# Substitutions in a nanobody modelled against an Immunity 53 family protein

The target is an Immunity 53 family protein from Fibrella, possibly a single domain of it: MNELQSTLQWISDWFKVNCDGDWEHENQIMIQTISNPGWLLTVDLSDTTLENIEREETFDNSETDWYFYTISEKKFTGSGDLSKLPSLLYAFQENALLSQE

The starting nanobody, numbered sequentially along its chain, is: QVQLQESGGGLVQAGGSLRLSCAASEHIDGILLLGWFRQAPGKEREFVAAISLNIPSTYYADSVKGRFTISRDNAKRTQYLQMSSLKPEDTAVYYCAAIGPTVSFTSPESVDYWGQGTQVTVSS

All structures and binding effects described here are computed predictions, not measurements.

## Step 1: T102R/F105L

The predicted effect of T102R/F105L in CDR3, judged against the starting design, is improved binding. Phe105 originally lies against the target's Leu97 and Leu98, with a backbone hydrogen bond to Leu97. The pose now shifts, and Leu105 meets the target's helical Trp10, Asp13 and Trp14. Arg102 grazes Trp10, whereas threonine had no stable partner. The binder's Ser104 loses its hydrogen bond to Leu97, but its Leu33 and Phe47 take over Leu98, with Leu33 also reaching Glu94. Neither substitution can be credited alone, and the pair becomes the baseline.

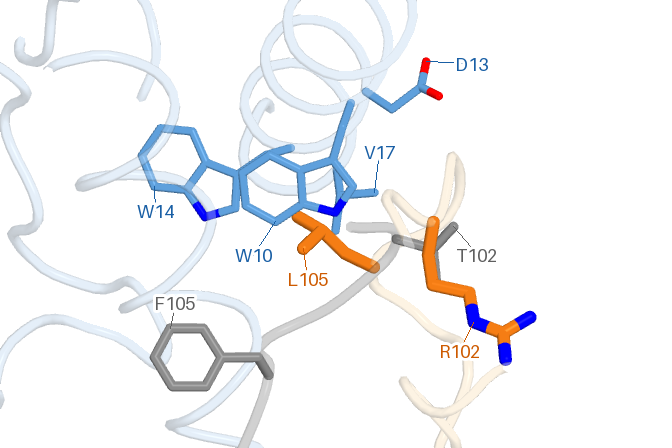
T102R/F105L near target Trp10, Asp13, Trp14 and Val17, with the old binder laid onto the new pose, old side chains gray, new ones orange and target residues blue. Throughout, dashed lines are the polar contacts of just the one model drawn; the text goes by what most predictions agree on, which may be fewer bonds.

## Step 2: Y59Q/R102M

Were the binder to take on Y59Q/R102M, the expected result would be a large loss of binding. The variant cannot be placed reliably on the target. In the baseline, Tyr59 of CDR2 rests against the target's Arg55, Glu94 and Leu98 and hydrogen-bonds to Glu94, while Arg102 only brushes Trp10. Losing the aromatic ring is the likelier cause, though the substitutions are not separated. Both are discarded.

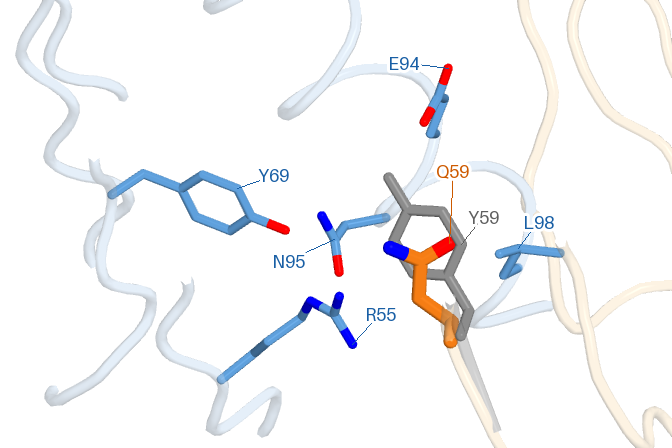
Y59Q laid onto the baseline pose, near target Arg55, Glu94 and Leu98.

## Step 3: R102G

With R102G, predicted binding holds steady. Glycine, like arginine, makes only marginal contact with the target's Trp10, and the backbone of the binder's Pro101 gains a hydrogen bond to that residue. The arginine side chain thus seems dispensable, hinting that F105L mattered more in step 1. The baseline keeps Arg102.

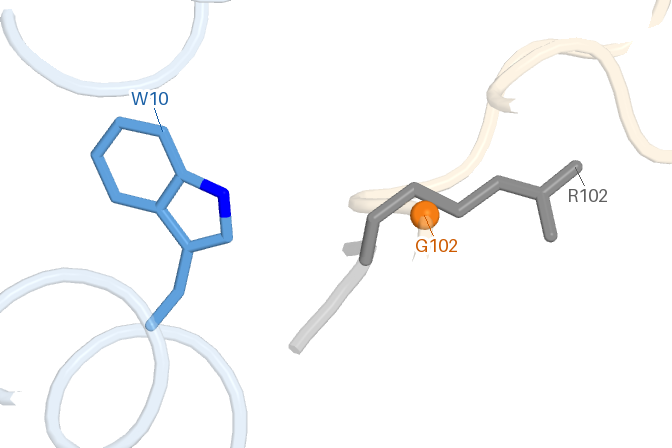
R102G beside target Trp10.

## Step 4: N54R

The computed outcome of N54R in CDR2 is a gain in binding. Asn54 rests only on the target's Tyr90. Arginine keeps that contact, forms salt bridges with Glu3 and Glu94, and hydrogen-bonds to Thr7 and Gln93. Its length and positive charge appear well suited to these acidic and polar groups, which lie on separate helical stretches. The binder's Leu32 loosens its contact with Gln93, and N54R joins the baseline.

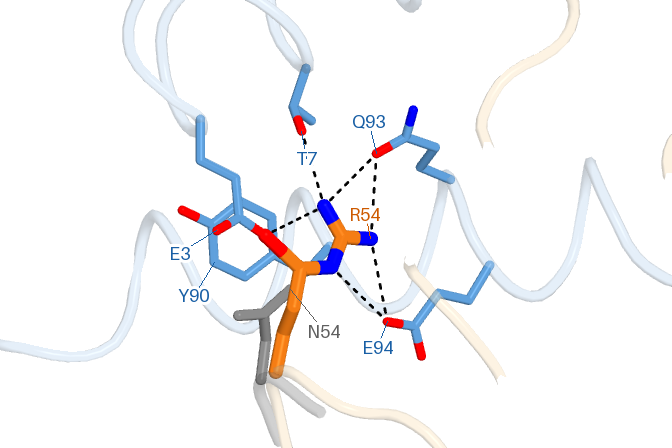
N54R among target Glu3, Thr7, Tyr90, Gln93 and Glu94.

## Step 5: G100Y

The modelled effect of G100Y in CDR3 on binding is neutral. Gly100 skims the target's Leu97, and tyrosine finds no lasting partner. The pose shifts, so that the binder's Leu32 meets Glu3, Pro101 meets Leu97, and Leu105 forms a backbone hydrogen bond with Leu97. Meanwhile Leu33 and Phe47 leave Leu98, and Leu33 also leaves Glu94. These changes may offset one another, and Gly100 stays.

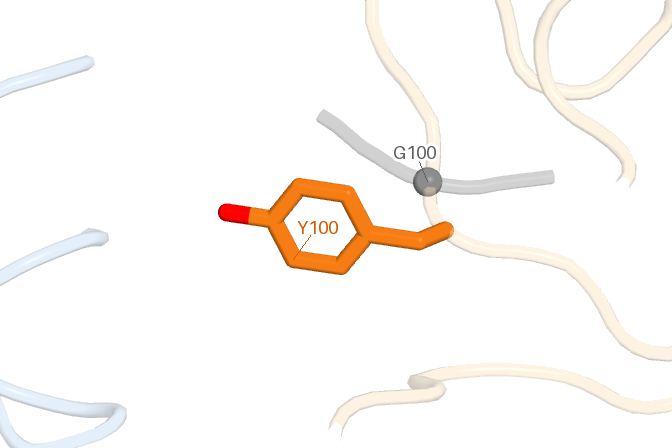
G100Y, with no target residue near enough to draw.

## Step 6: A50S

Were the binder to adopt A50S in CDR2, predicted binding would scarcely change. Alanine and serine both sit against the target's Leu98. The added hydroxyl appears tolerated but gains no hydrogen bond to the target, and the baseline retains Ala50.

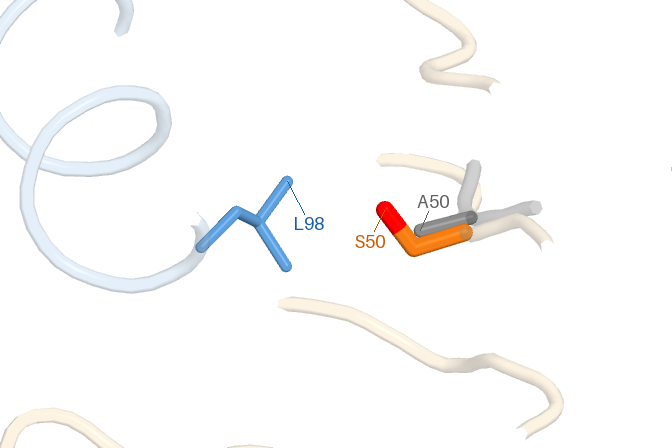
A50S beside target Leu98.

## Step 7: L32I/R54Y

With L32I/R54Y, predicted binding deteriorates relative to the baseline. In CDR1, Ile32 settles against the target's Gln93 and Glu94, which leucine only grazes, and the binder's Pro101 gains contact with Trp10. Tyr54 still lies against Glu3 and Tyr90 but makes none of arginine's salt bridges or hydrogen bonds. That loss plausibly outweighs the added packing, although the two effects are confounded. Neither substitution is kept.

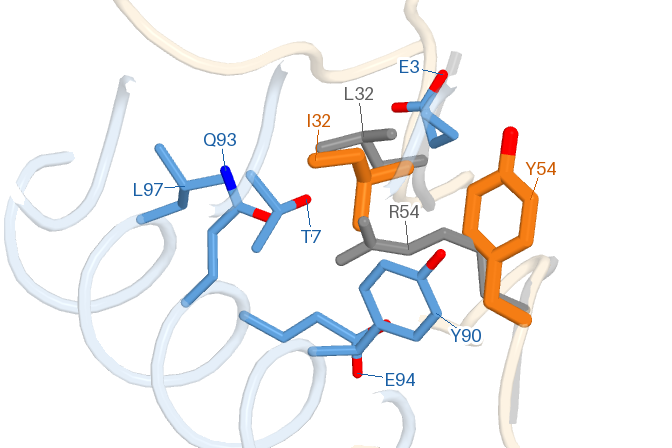
L32I/R54Y near target Glu3, Thr7, Tyr90, Gln93, Glu94 and Leu97.

## Step 8: L105D

The predicted outcome of L105D is stronger binding. In the current baseline, Leu105 lies against the target's Asp13 and Val17, whereas aspartate makes no persistent contact. Instead, the binder's Val103 comes to rest on Val17, while its Ser57 loses a hydrogen bond to Tyr67. The benefit therefore seems indirect: removing leucine may let Val103 reach the helix. L105D is carried forward.

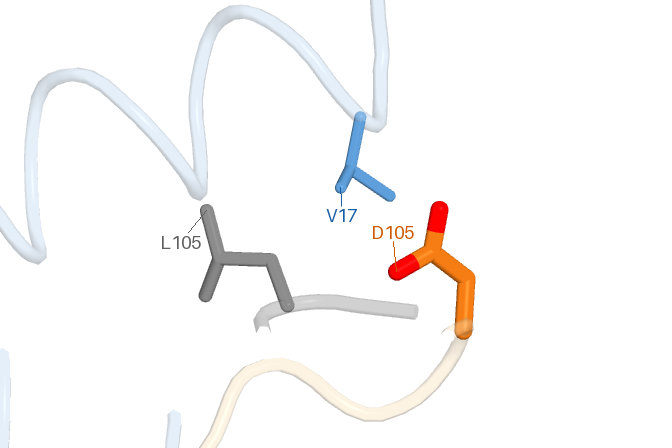
L105D near target Val17, with the old binder laid onto the new pose.

## Step 9: L33P

The effect of L33P in CDR1, judged against the baseline, is a large reduction in predicted binding. Leu33 covers the target's Glu94 and Leu98, but the pose shifts and proline merely brushes Asp60. Other binder–target pairs separate too: framework Phe37 from Glu101 and Val103 from Asp13, and the Arg54–Glu3 salt bridge breaks. Proline's shorter reach and constrained backbone may both contribute. Leu33 is retained.

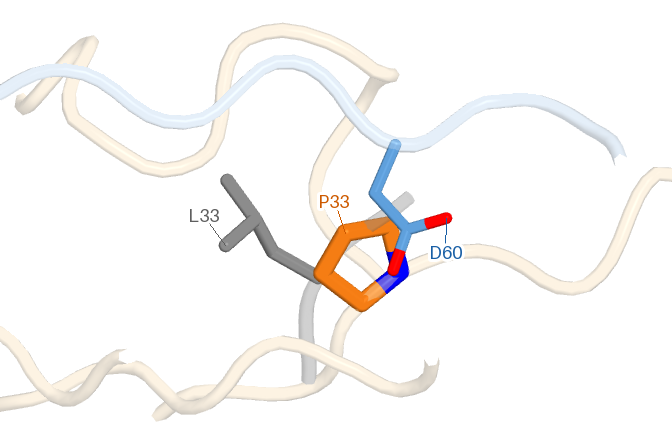
L33P near target Asp60, with the old binder laid onto the new pose.

## Step 10: I55P

Were the binder to take on I55P in CDR2, a severe loss of binding would be expected. No dependable bound arrangement emerges. Ile55 nestles against Ser87, Tyr90, Ala91 and Glu94 along a target helix. Proline probably cannot fill that space and, next to the binder's Pro56, may also distort the loop. The baseline is unchanged.

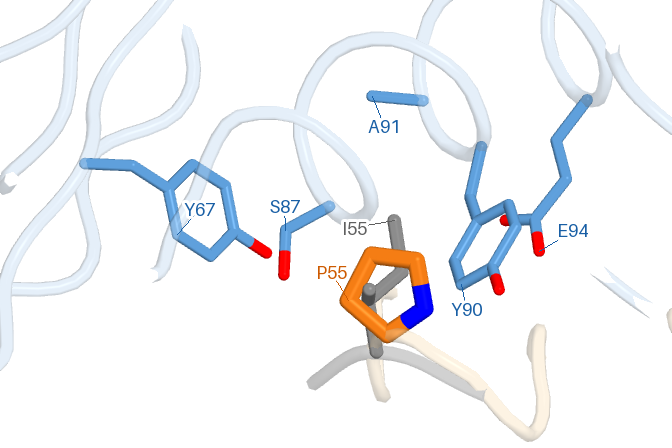
I55P laid onto the baseline pose, near target Ser87, Tyr90, Ala91 and Glu94.

## Step 11: L33A/R54Y

With L33A/R54Y, predicted binding falls sharply, and the placement of the binder becomes uncertain. Alanine lacks the bulk with which Leu33 covers the target's Glu94 and Leu98, and tyrosine lacks the charge that pairs Arg54 with Glu3 and Glu94. The drop exceeds that of step 7, which also includes R54Y, suggesting that shortening Leu33 adds a cost. The pair is set aside.

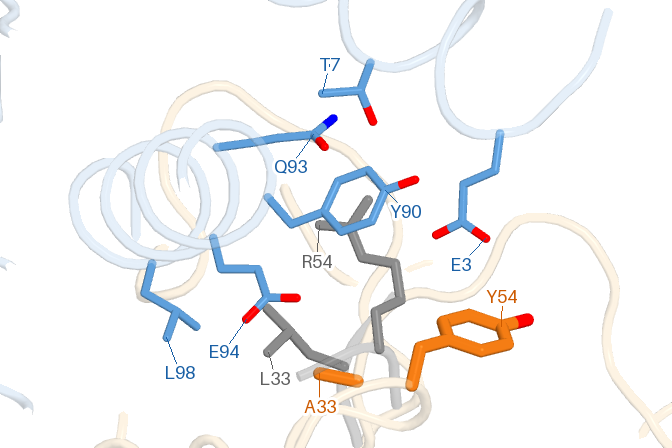
L33A/R54Y laid onto the baseline pose, near target Glu3, Tyr90, Glu94 and Leu98.

## Step 12: L32F/S110D

The computed outcome of L32F/S110D is a loss of binding. Phe32 presses against the target's Gln93, Glu94 and Leu97, which leucine only skims, while CDR3 position 110 has no stable partner before or after. The binder's Val103, however, leaves Trp10 and Val17. Either substitution could be responsible, and neither is adopted.

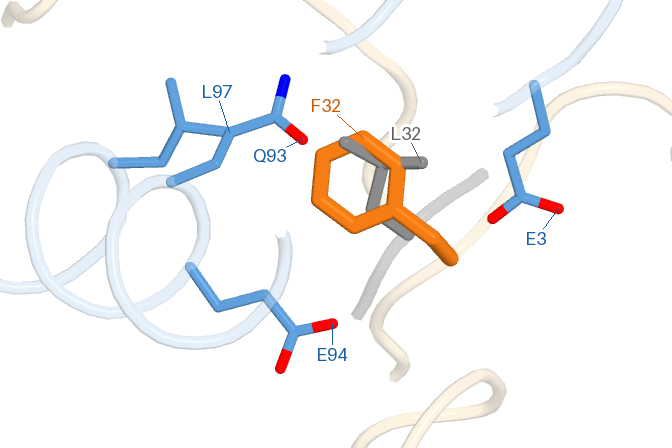
L32F near target Glu3, Gln93, Glu94 and Leu97.

## Step 13: R54L

The modelled effect of R54L alone is a large reduction in binding. Leucine still contacts the target's Glu3 and Tyr90, but the salt bridges to Glu3 and Glu94 and the hydrogen bonds to Thr7 and Gln93 disappear. The binder's Val103 also leaves Trp10 and Val17, while Pro101 gains Ser6. Together with the asparagine and tyrosine variants, this suggests that the site rewards a long, charged hydrogen-bond donor over packing alone. Arg54 stays.

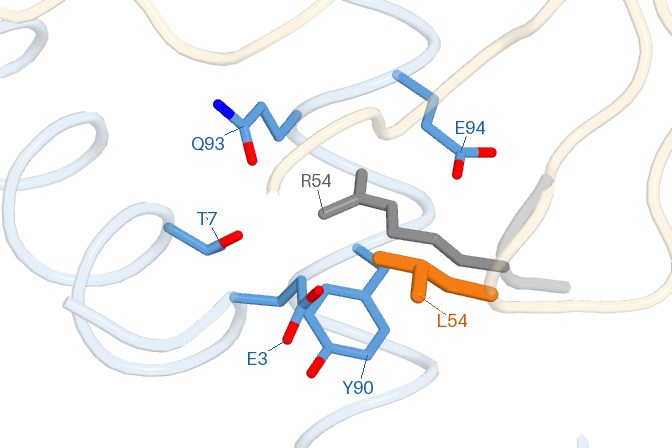
R54L among target Glu3, Thr7, Tyr90, Gln93 and Glu94.

## Step 14: D105G

Were the binder to adopt D105G, no real change in binding would be expected. Neither residue engages the target consistently. The gain in step 8 therefore probably comes from removing leucine rather than adding a negative charge. The baseline keeps Asp105.

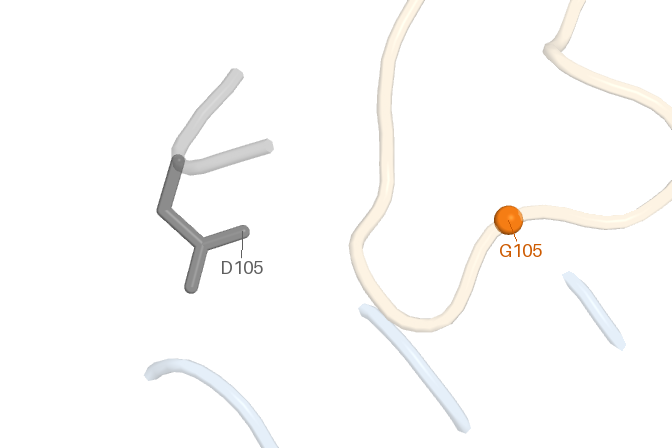
D105G, with the old binder laid onto the new pose and no target residue near enough to draw.

## Step 15: R102K

With R102K, predicted binding stays level. Lysine preserves the positive charge and the same faint contacts with the target's Trp10, Leu97 and Gln100. As with glycine, the position appears permissive, and Arg102 remains.

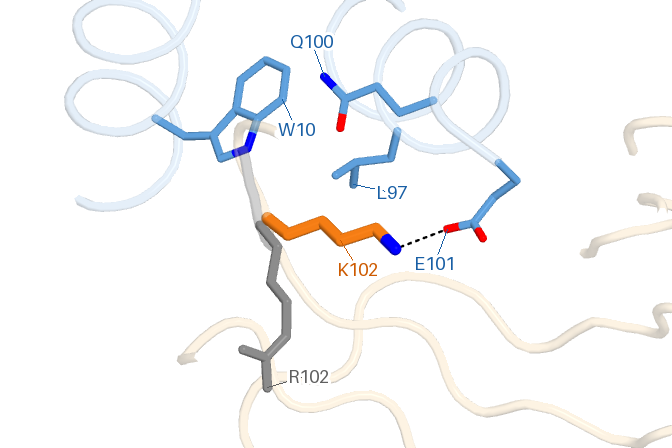
R102K near target Trp10, Leu97, Gln100 and Glu101.

## Step 16: V111M

The computed outcome of V111M in CDR3 is essentially unchanged binding. Neither side chain holds a contact with the target. A salt bridge appears between the binder's Arg102 and the target's Glu101, but without evident benefit, and Val111 is retained.

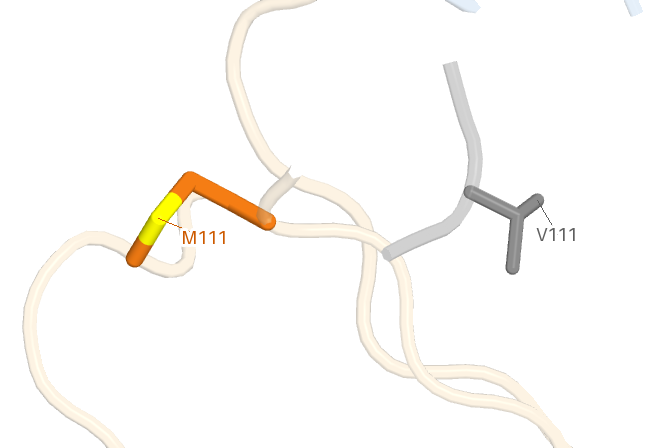
V111M, with the old binder laid onto the new pose and no target residue near enough to draw.

## Step 17: I55S

The predicted effect of I55S is a steep decline in binding. Serine gives up isoleucine's fit against the target's Ser87, Tyr90, Ala91 and Glu94, only grazing Tyr67 and Glu94. The binder's Val103 also loses Trp10, Asp13 and Val17. New binder–target contacts, namely a Ser57–Tyr67 hydrogen bond and packing of Ile99 with Glu101 and Pro108 with Trp10, do not compensate. As with proline, lost hydrophobic bulk is a plausible cause, and Ile55 stays.

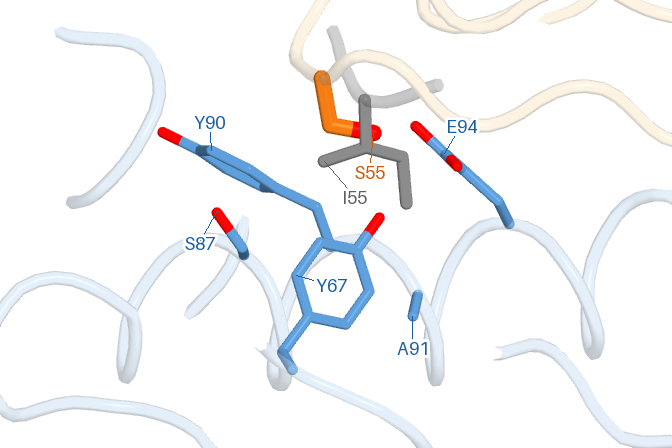
I55S near target Tyr67, Ser87, Tyr90, Ala91 and Glu94.

## Step 18: D105M

Were the binder to take on D105M, the modelled result would be weaker binding. Unlike aspartate, methionine reaches the target's Val17, and the binder's Val103 loses that contact. This mirrors step 8 and supports the inference that a large hydrophobic residue at 105 competes with Val103. Asp105 is kept.

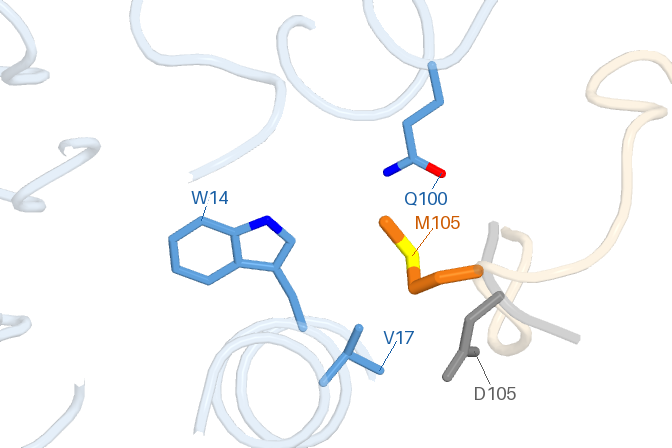
D105M near target Trp14, Val17 and Gln100.

## The resulting design

The best design is the baseline reached in step 8, which carries N54R/T102R/F105D relative to the start. It is predicted to bind far better than the starting nanobody, and its interface is modelled with confidence.

Its sequence is: QVQLQESGGGLVQAGGSLRLSCAASEHIDGILLLGWFRQAPGKEREFVAAISLRIPSTYYADSVKGRFTISRDNAKRTQYLQMSSLKPEDTAVYYCAAIGPRVSDTSPESVDYWGQGTQVTVSS

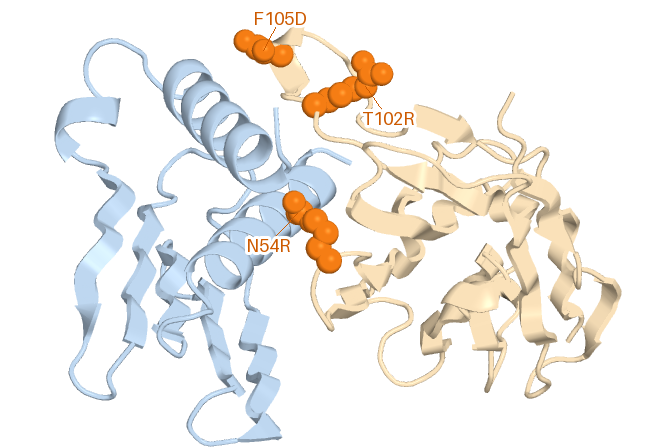
The final complex, with the target pale blue, the binder pale orange and side chains that differ from the start as orange spheres.

## What the predictions favor

The predictions favor an interface centered on CDR2 and the target helix running from Ser87 to Leu98. Binder position 54 is best served by arginine, which links Glu3 and Glu94 and hydrogen-bonds to Thr7 and Gln93. Position 55 calls for a bulky aliphatic residue such as isoleucine against Tyr90 and Ala91. Leu33 and Tyr59 cover Glu94 and Leu98 and appear worth preserving, although Tyr59 is tested only in a pair. The binder's Ser52 and Ser57 add hydrogen bonds to Glu94 and Glu57, respectively, but are not varied.

In CDR3, the models favor leaving Val103 free to meet the target's Trp10, Asp13 and Val17, with aspartate or glycine at 105. Positions 50, 100, 102 and 111 tolerate the single substitutions tried, without predicted gain. The changes to avoid are uncharged residues at 54, proline at 33 or 55, a small polar residue at 55, and large hydrophobic side chains at 105, which add a contact of their own but seem to displace a more useful one.